Interviewer: Which surface of the target does this nanobody cover?

Designer: It covers a patch of loops, strands and a short helix on HypA, a bacterial hydrogenase maturation factor. All structures and outcomes here are computed, and none of these binders has been made or measured.

Interviewer: The target sequence is: MHETALMTNLLAIVERAARDGGGGAVRVVHARIGEFAGVNVEALRFAFEALSPGTAAAGGRLECEIVPLRLRCRSCGADGPSSEFVLACGACGSTDMEIVGGREMEVDYILTDDEPPESGAGR

The starting nanobody, numbered sequentially rather than by an antibody scheme, is: QVQLVESGGGLVQAGGSLRLSCTASGRTSSIYGMAWFRQAPGKEREFLATVYWSGGRTYYMDSVKGRFTISRDKGKNTVYLQMDSLKPEDTAVYYCTAVYRGGEYEPYWGQGTQVTVSS

The two are predicted to dock like this:
């Protein structure tokens, strides 16, 4: 499953971040998920519940921030989060658009406790 | 499967009106926005208007602003283009397009509907 493999990778990042921050139990994993990242957020939440036991994130929660699509026109350079331009540049009418935001799939930060979690392997 | 089906084209005299429709199927719960383009013979495809699906905000190119109105019916997964004060230069094949959330940014295109405006 695509989201299961993604969560395995995310949890590996979380494990490393927790070790680098002193090894405390992870209470919150904050992820930024692009609106066009090709990710089903509900499947990702399910994968977190299934795979987080036995990791530093056991007993924690996943918070997902949905990052909206942002485009830049390659023809005239107009950019920014213009909700008026889905398929074309509102300034010049070009359809040659570059995605400059909305494909994120990253851990933004974690929040940890003072107490380390039960021992387990991150996978 | 995503499919977009345009309808409502035809022959109309200058000054007349037509209403185009485009109905989406497949992945309809994730529609991000829909738009209308046209292509006249020997010309490049031209953007006309777009509507964002959730909030209904619209944008129009100057060439059609005031004459064309885009709207949508979320319950029917349908976008409309009301075309008034038609001119012979509006003669073209009209295409609807859609973009869907939860995947790659990739516009999907209908097959087109012919609009012919006679003088």

Every swap is in the binder, and each candidate is compared with the incumbent, the best design so far. What is tyrosine 52 to leucine likely to do to binding?

Designer: Likely diminish it greatly. Tyr52, in CDR2, rests against the target's Ser83, and with leucine no reliable binding arrangement emerges. A branched hydrocarbon may suit this polar helix poorly.

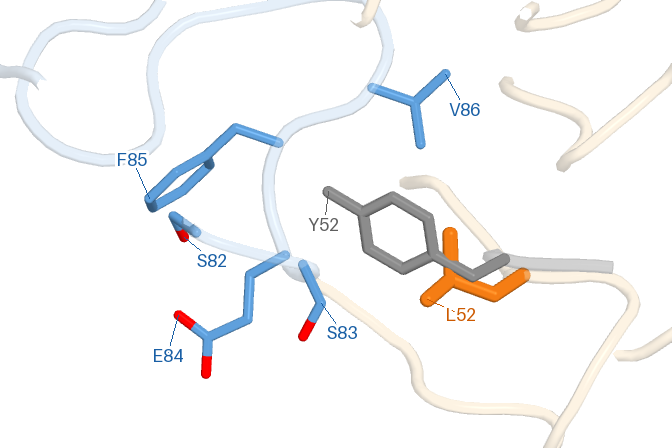
Tyrosine 52 to leucine, with the old side chain gray, the new one orange and target residues Ser82 through Val86 blue. Throughout, dashed lines are the polar contacts of just the one model drawn; a bond that most other predictions lack is treated as absent in the text.

Interviewer: What consequence does tyrosine 32 to lysine have?

Designer: Predicted binding becomes much weaker. Tyr32, in CDR1, lies against the target's Glu35, Phe36, Leu69 and Val86. The lysine candidate has no dependable placement, perhaps because this mostly greasy patch prefers a broad ring to a flexible, charged chain.

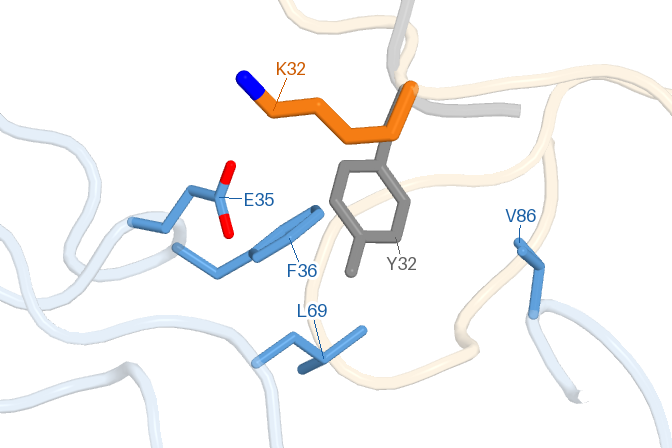
Tyrosine 32 to lysine, beside target Glu35, Phe36, Leu69 and Val86.

Interviewer: Is alanine 35 to proline an upgrade?

Designer: No, it's a large predicted downgrade. Ala35 of CDR1 touches the target's Leu87, and with proline the complex is uncertain. Proline lacks a backbone amide hydrogen and could distort this part of the nanobody.

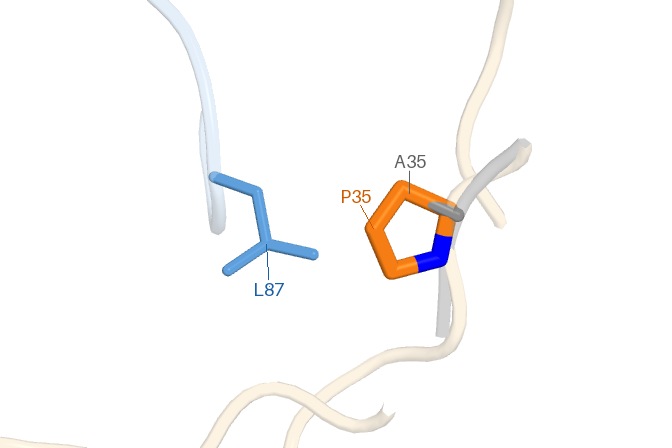
Alanine 35 to proline, beside target Leu87.

Interviewer: Should I prioritize tyrosine 32 to glutamine together with valine 99 to leucine?

Designer: No, expected binding falls sharply. The pair removes Tyr32's ring and enlarges Val99, a CDR3 residue that meets the target's Phe36 and Leu87. Without a trustworthy placement, or either swap alone, I can't divide the blame.

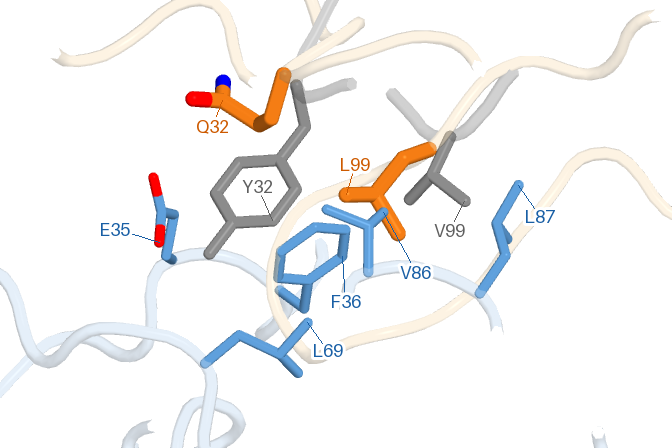
Tyrosine 32 to glutamine and valine 99 to leucine, near target Glu35, Phe36, Leu69, Val86 and Leu87.

Interviewer: What are tyrosine 59 to arginine and arginine 101 to asparagine likely to do?

Designer: Likely enhance binding, so this becomes the incumbent. In CDR2, Tyr59 touches the target's Gly90 and hydrogen-bonds to its backbone. Arg59 instead lies along target Glu84 and bonds to the backbone of Val86 and Ala88. In CDR3, Asn101 trades a salt bridge with target Glu35 for bonds to the backbone of Glu35 and Gly38, plus contact with Phe36.

Elsewhere, the binder's Gly103, Tyr105 and Trp109 gain contacts, while its Met61 and Gly102 lose some. Both new side chains seem suited to exposed backbone, but neither earns the credit alone.

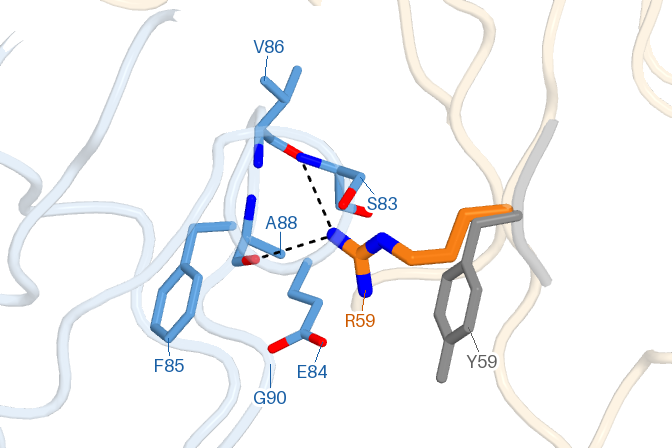
Tyrosine 59 to arginine, near target Glu84, Val86, Ala88 and Gly90.

Interviewer: How does asparagine 101 to tryptophan affect binding?

Designer: Modelled binding becomes weaker. Tryptophan leans on the target's Glu35 and Phe36 but gives up asparagine's hydrogen bonds to the backbone. The binder's Tyr32 also loses its hold on target Glu35 and Val86, suggesting that the bulk disturbs a neighbour.

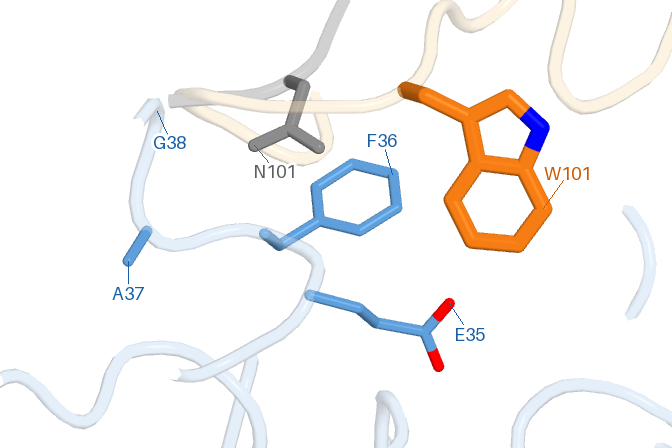
Asparagine 101 to tryptophan, beside target Glu35 through Gly38.

Interviewer: Does tyrosine 105 to asparagine improve on the incumbent?

Designer: No, it's predicted to be a steep downgrade. Tyr105, in CDR3, nestles among the target's Phe36, Leu71, Met97 and Ile99 and hydrogen-bonds to the backbone of Leu87. Asparagine is probably too small and polar for that hydrophobic surface, and the candidate finds no convincing placement.

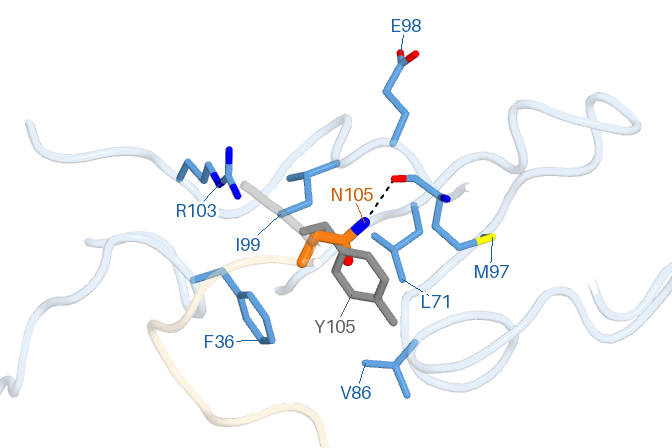
Tyrosine 105 to asparagine, near target Phe36, Leu71, Met97 and Ile99.

Interviewer: Should I prioritize glycine 33 to alanine?

Designer: Yes, predicted binding rises, and the swap is kept. Gly33 of CDR1 only grazes the target's Leu87, and alanine brushes both Val86 and Leu87. Meanwhile the binder's Val99 loses contact with target Phe36. These contacts hardly explain the gain, though alanine may steady the backbone.

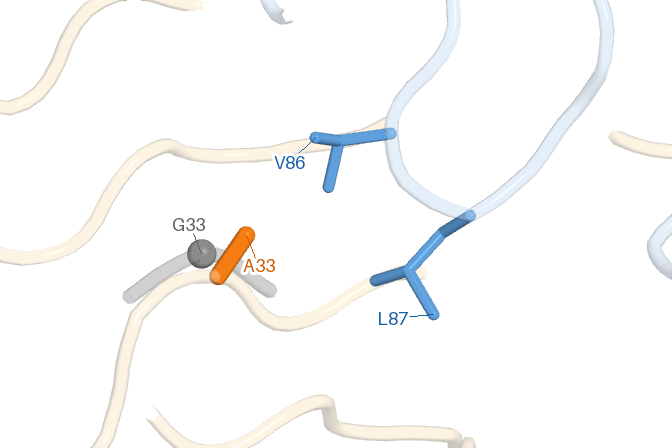
Glycine 33 to alanine, beside target Val86 and Leu87.

Interviewer: What is the likely effect of valine 99 to isoleucine with tyrosine 105 to leucine?

Designer: They likely diminish binding. The new isoleucine reaches the target's Phe36 and Val86 as well as Leu87. Leu105 still covers the hydrophobic patch but cannot make tyrosine's hydrogen bond to the target's Leu87 backbone. The binder's Tyr32 and Trp109 also slip off target Val86 and Thr95, respectively. Extra packing apparently doesn't compensate, and either swap could be responsible.

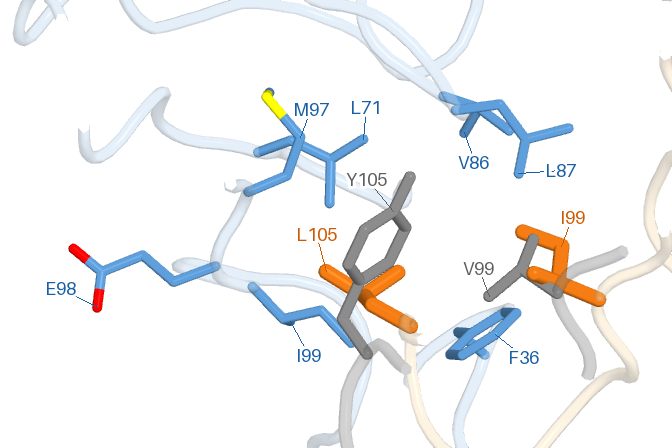
Valine 99 to isoleucine and tyrosine 105 to leucine, near target Phe36, Leu71, Val86, Leu87 and Met97.

Interviewer: What follows from glycine 102 to methionine with glutamate 104 to glutamine?

Designer: Predicted binding is about unchanged, so the incumbent stays. Gly102's backbone bond to target Phe36 disappears, and methionine finds no lasting partner. Glu104's salt bridge to target Arg103 gives way to glancing contacts. Both CDR3 interactions appear dispensable, unless the swaps offset each other.

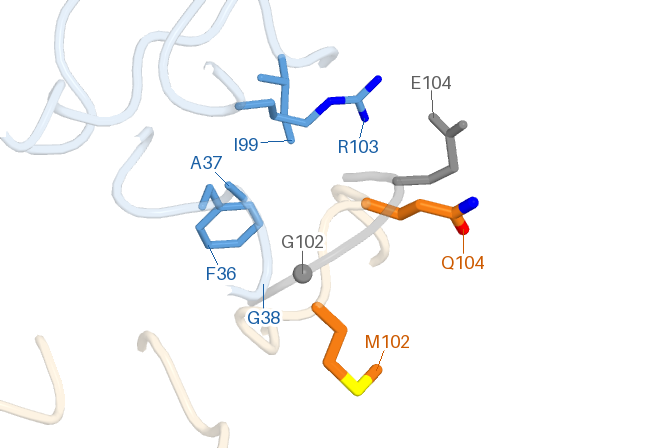
Glycine 102 to methionine and glutamate 104 to glutamine, near target Phe36, Gly38, Ile99 and Arg103.

Interviewer: Is tyrosine 32 to arginine with tyrosine 100 to leucine an upgrade?

Designer: No, it's a major computed downgrade, with no credible placement. In the incumbent, Tyr32 adds hydrogen bonds with the target's Glu35 and Ser82 to its broad packing, whereas Tyr100 of CDR3 only skims target Phe36. Losing Tyr32 is the likelier cause, given the lysine candidate, though this pair doesn't isolate it.

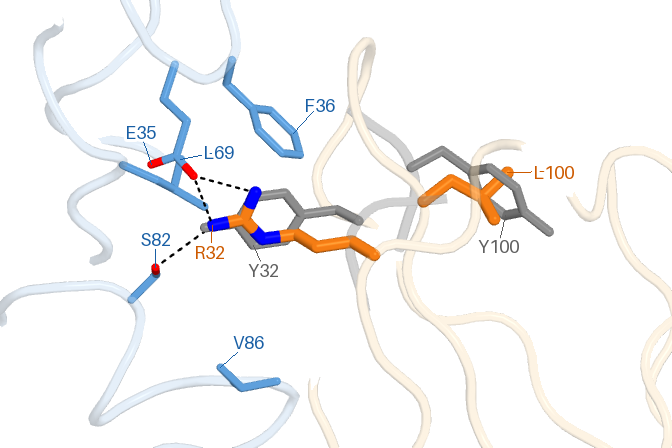
Tyrosine 32 to arginine and tyrosine 100 to leucine, near target Glu35, Phe36, Leu69, Ser82 and Val86.

Interviewer: Does tyrosine 52 to histidine deserve priority?

Designer: Yes, expected binding rises, giving a new incumbent. Tyr52 at this stage touches the target's Ser82, Ser83 and Val86 and bonds to the serines' backbone. His52 simply hydrogen-bonds to Ser82, but its neighbours gain: Ala33 meets target Val86, Arg57 meets target Ser83, and Arg59 bonds to the backbone of target Glu84. A smaller polar ring may let them settle closer while supplying a hydrogen bond that leucine's side chain cannot.

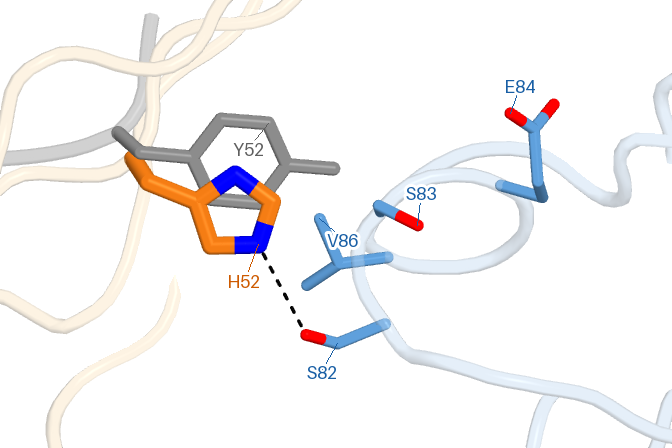
Tyrosine 52 to histidine, beside target Ser82, Ser83, Glu84 and Val86.

Interviewer: What is valine 99 to isoleucine likely to do by itself?

Designer: Likely diminish binding severely. Valine touches the target's Phe36 and Leu87 in this incumbent, and isoleucine keeps both and adds Phe85, so the contacts alone don't explain the drop. Every candidate that enlarges Val99 fares worse, which suggests that space is tight.

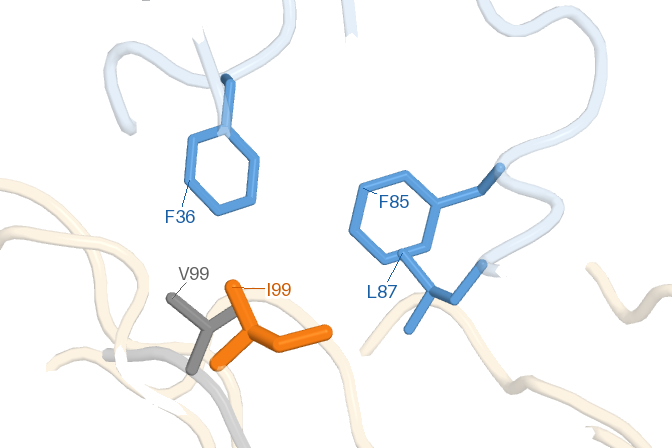
Valine 99 to isoleucine, beside target Phe36, Phe85 and Leu87.

Interviewer: What consequence does arginine 59 to leucine have alongside glycine 102 to arginine?

Designer: Binding is predicted to become far weaker. Arg59 hydrogen-bonds to the target backbone at Ser83, Glu84, Val86 and Ala88, while leucine merely brushes Glu84 and Gly90. Arg102 loses glycine's backbone bond to target Phe36. Since that bond seems expendable in the methionine candidate, I suspect the loss of Arg59, although arginine at 102 could do its own harm.

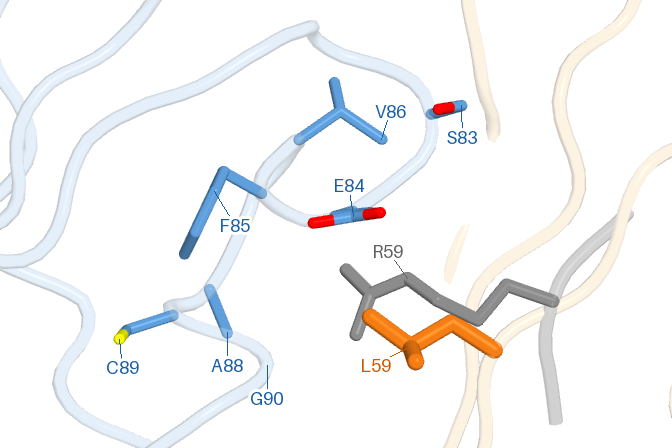
Arginine 59 to leucine, near target Ser83, Glu84, Val86, Ala88 and Gly90.

Interviewer: Is alanine 33 to proline a step up?

Designer: No, it's a long step down in the prediction. Alanine sits against the target's Val86, whereas proline has no stable contact. The binder's Met34, Thr50 and Trp53 pick up contacts, but its Tyr32 comes away from target Glu35 and Phe36. Proline probably reshapes CDR1.

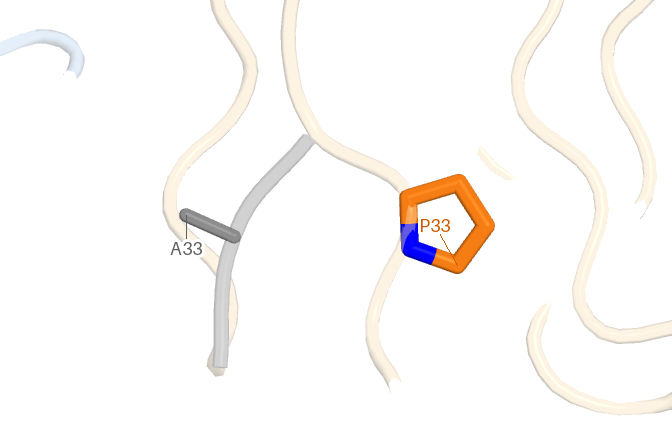
A close-up of alanine 33 to proline, with no target residue near enough to draw.

Interviewer: Which design is best overall?

Designer: The one carrying glycine 33 to alanine, tyrosine 52 to histidine, tyrosine 59 to arginine and arginine 101 to asparagine. It is predicted to bind far better than the start, with a confidently modelled interface.

Its sequence is: QVQLVESGGGLVQAGGSLRLSCTASGRTSSIYAMAWFRQAPGKEREFLATVHWSGGRTRYMDSVKGRFTISRDKGKNTVYLQMDSLKPEDTAVYYCTAVYNGGEYEPYWGQGTQVTVSS

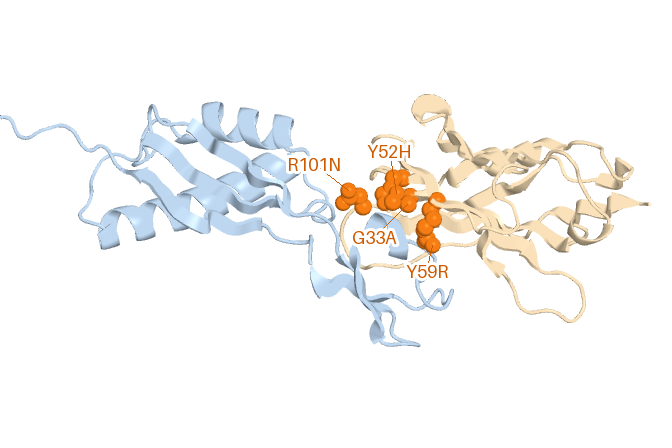
The whole final complex, with the target pale blue, the binder pale orange and the side chains that differ from the start as orange spheres.

Interviewer: So what does this target want from a binder?

Designer: The predictions favor tyrosines at binder positions 32 and 105, which offer hydrogen bonds while covering the hydrophobic surface around the target's Phe36, Leu69, Leu71 and Met97. Near target Val86 and Leu87 they favor compact side chains, with alanine at 33 and 35 and valine at 99. For exposed target backbone they favor arginine at 59 together with asparagine at 101, and beside target Ser82, histidine at 52. Binder positions 102 and 104 look more forgiving, at least of methionine and glutamine together.

They argue against proline at 33 or 35, extra bulk at 99, replacing Tyr32 or Tyr105, and trading the hydrogen-bonding side chains at 52, 59 or 101 for greasy ones.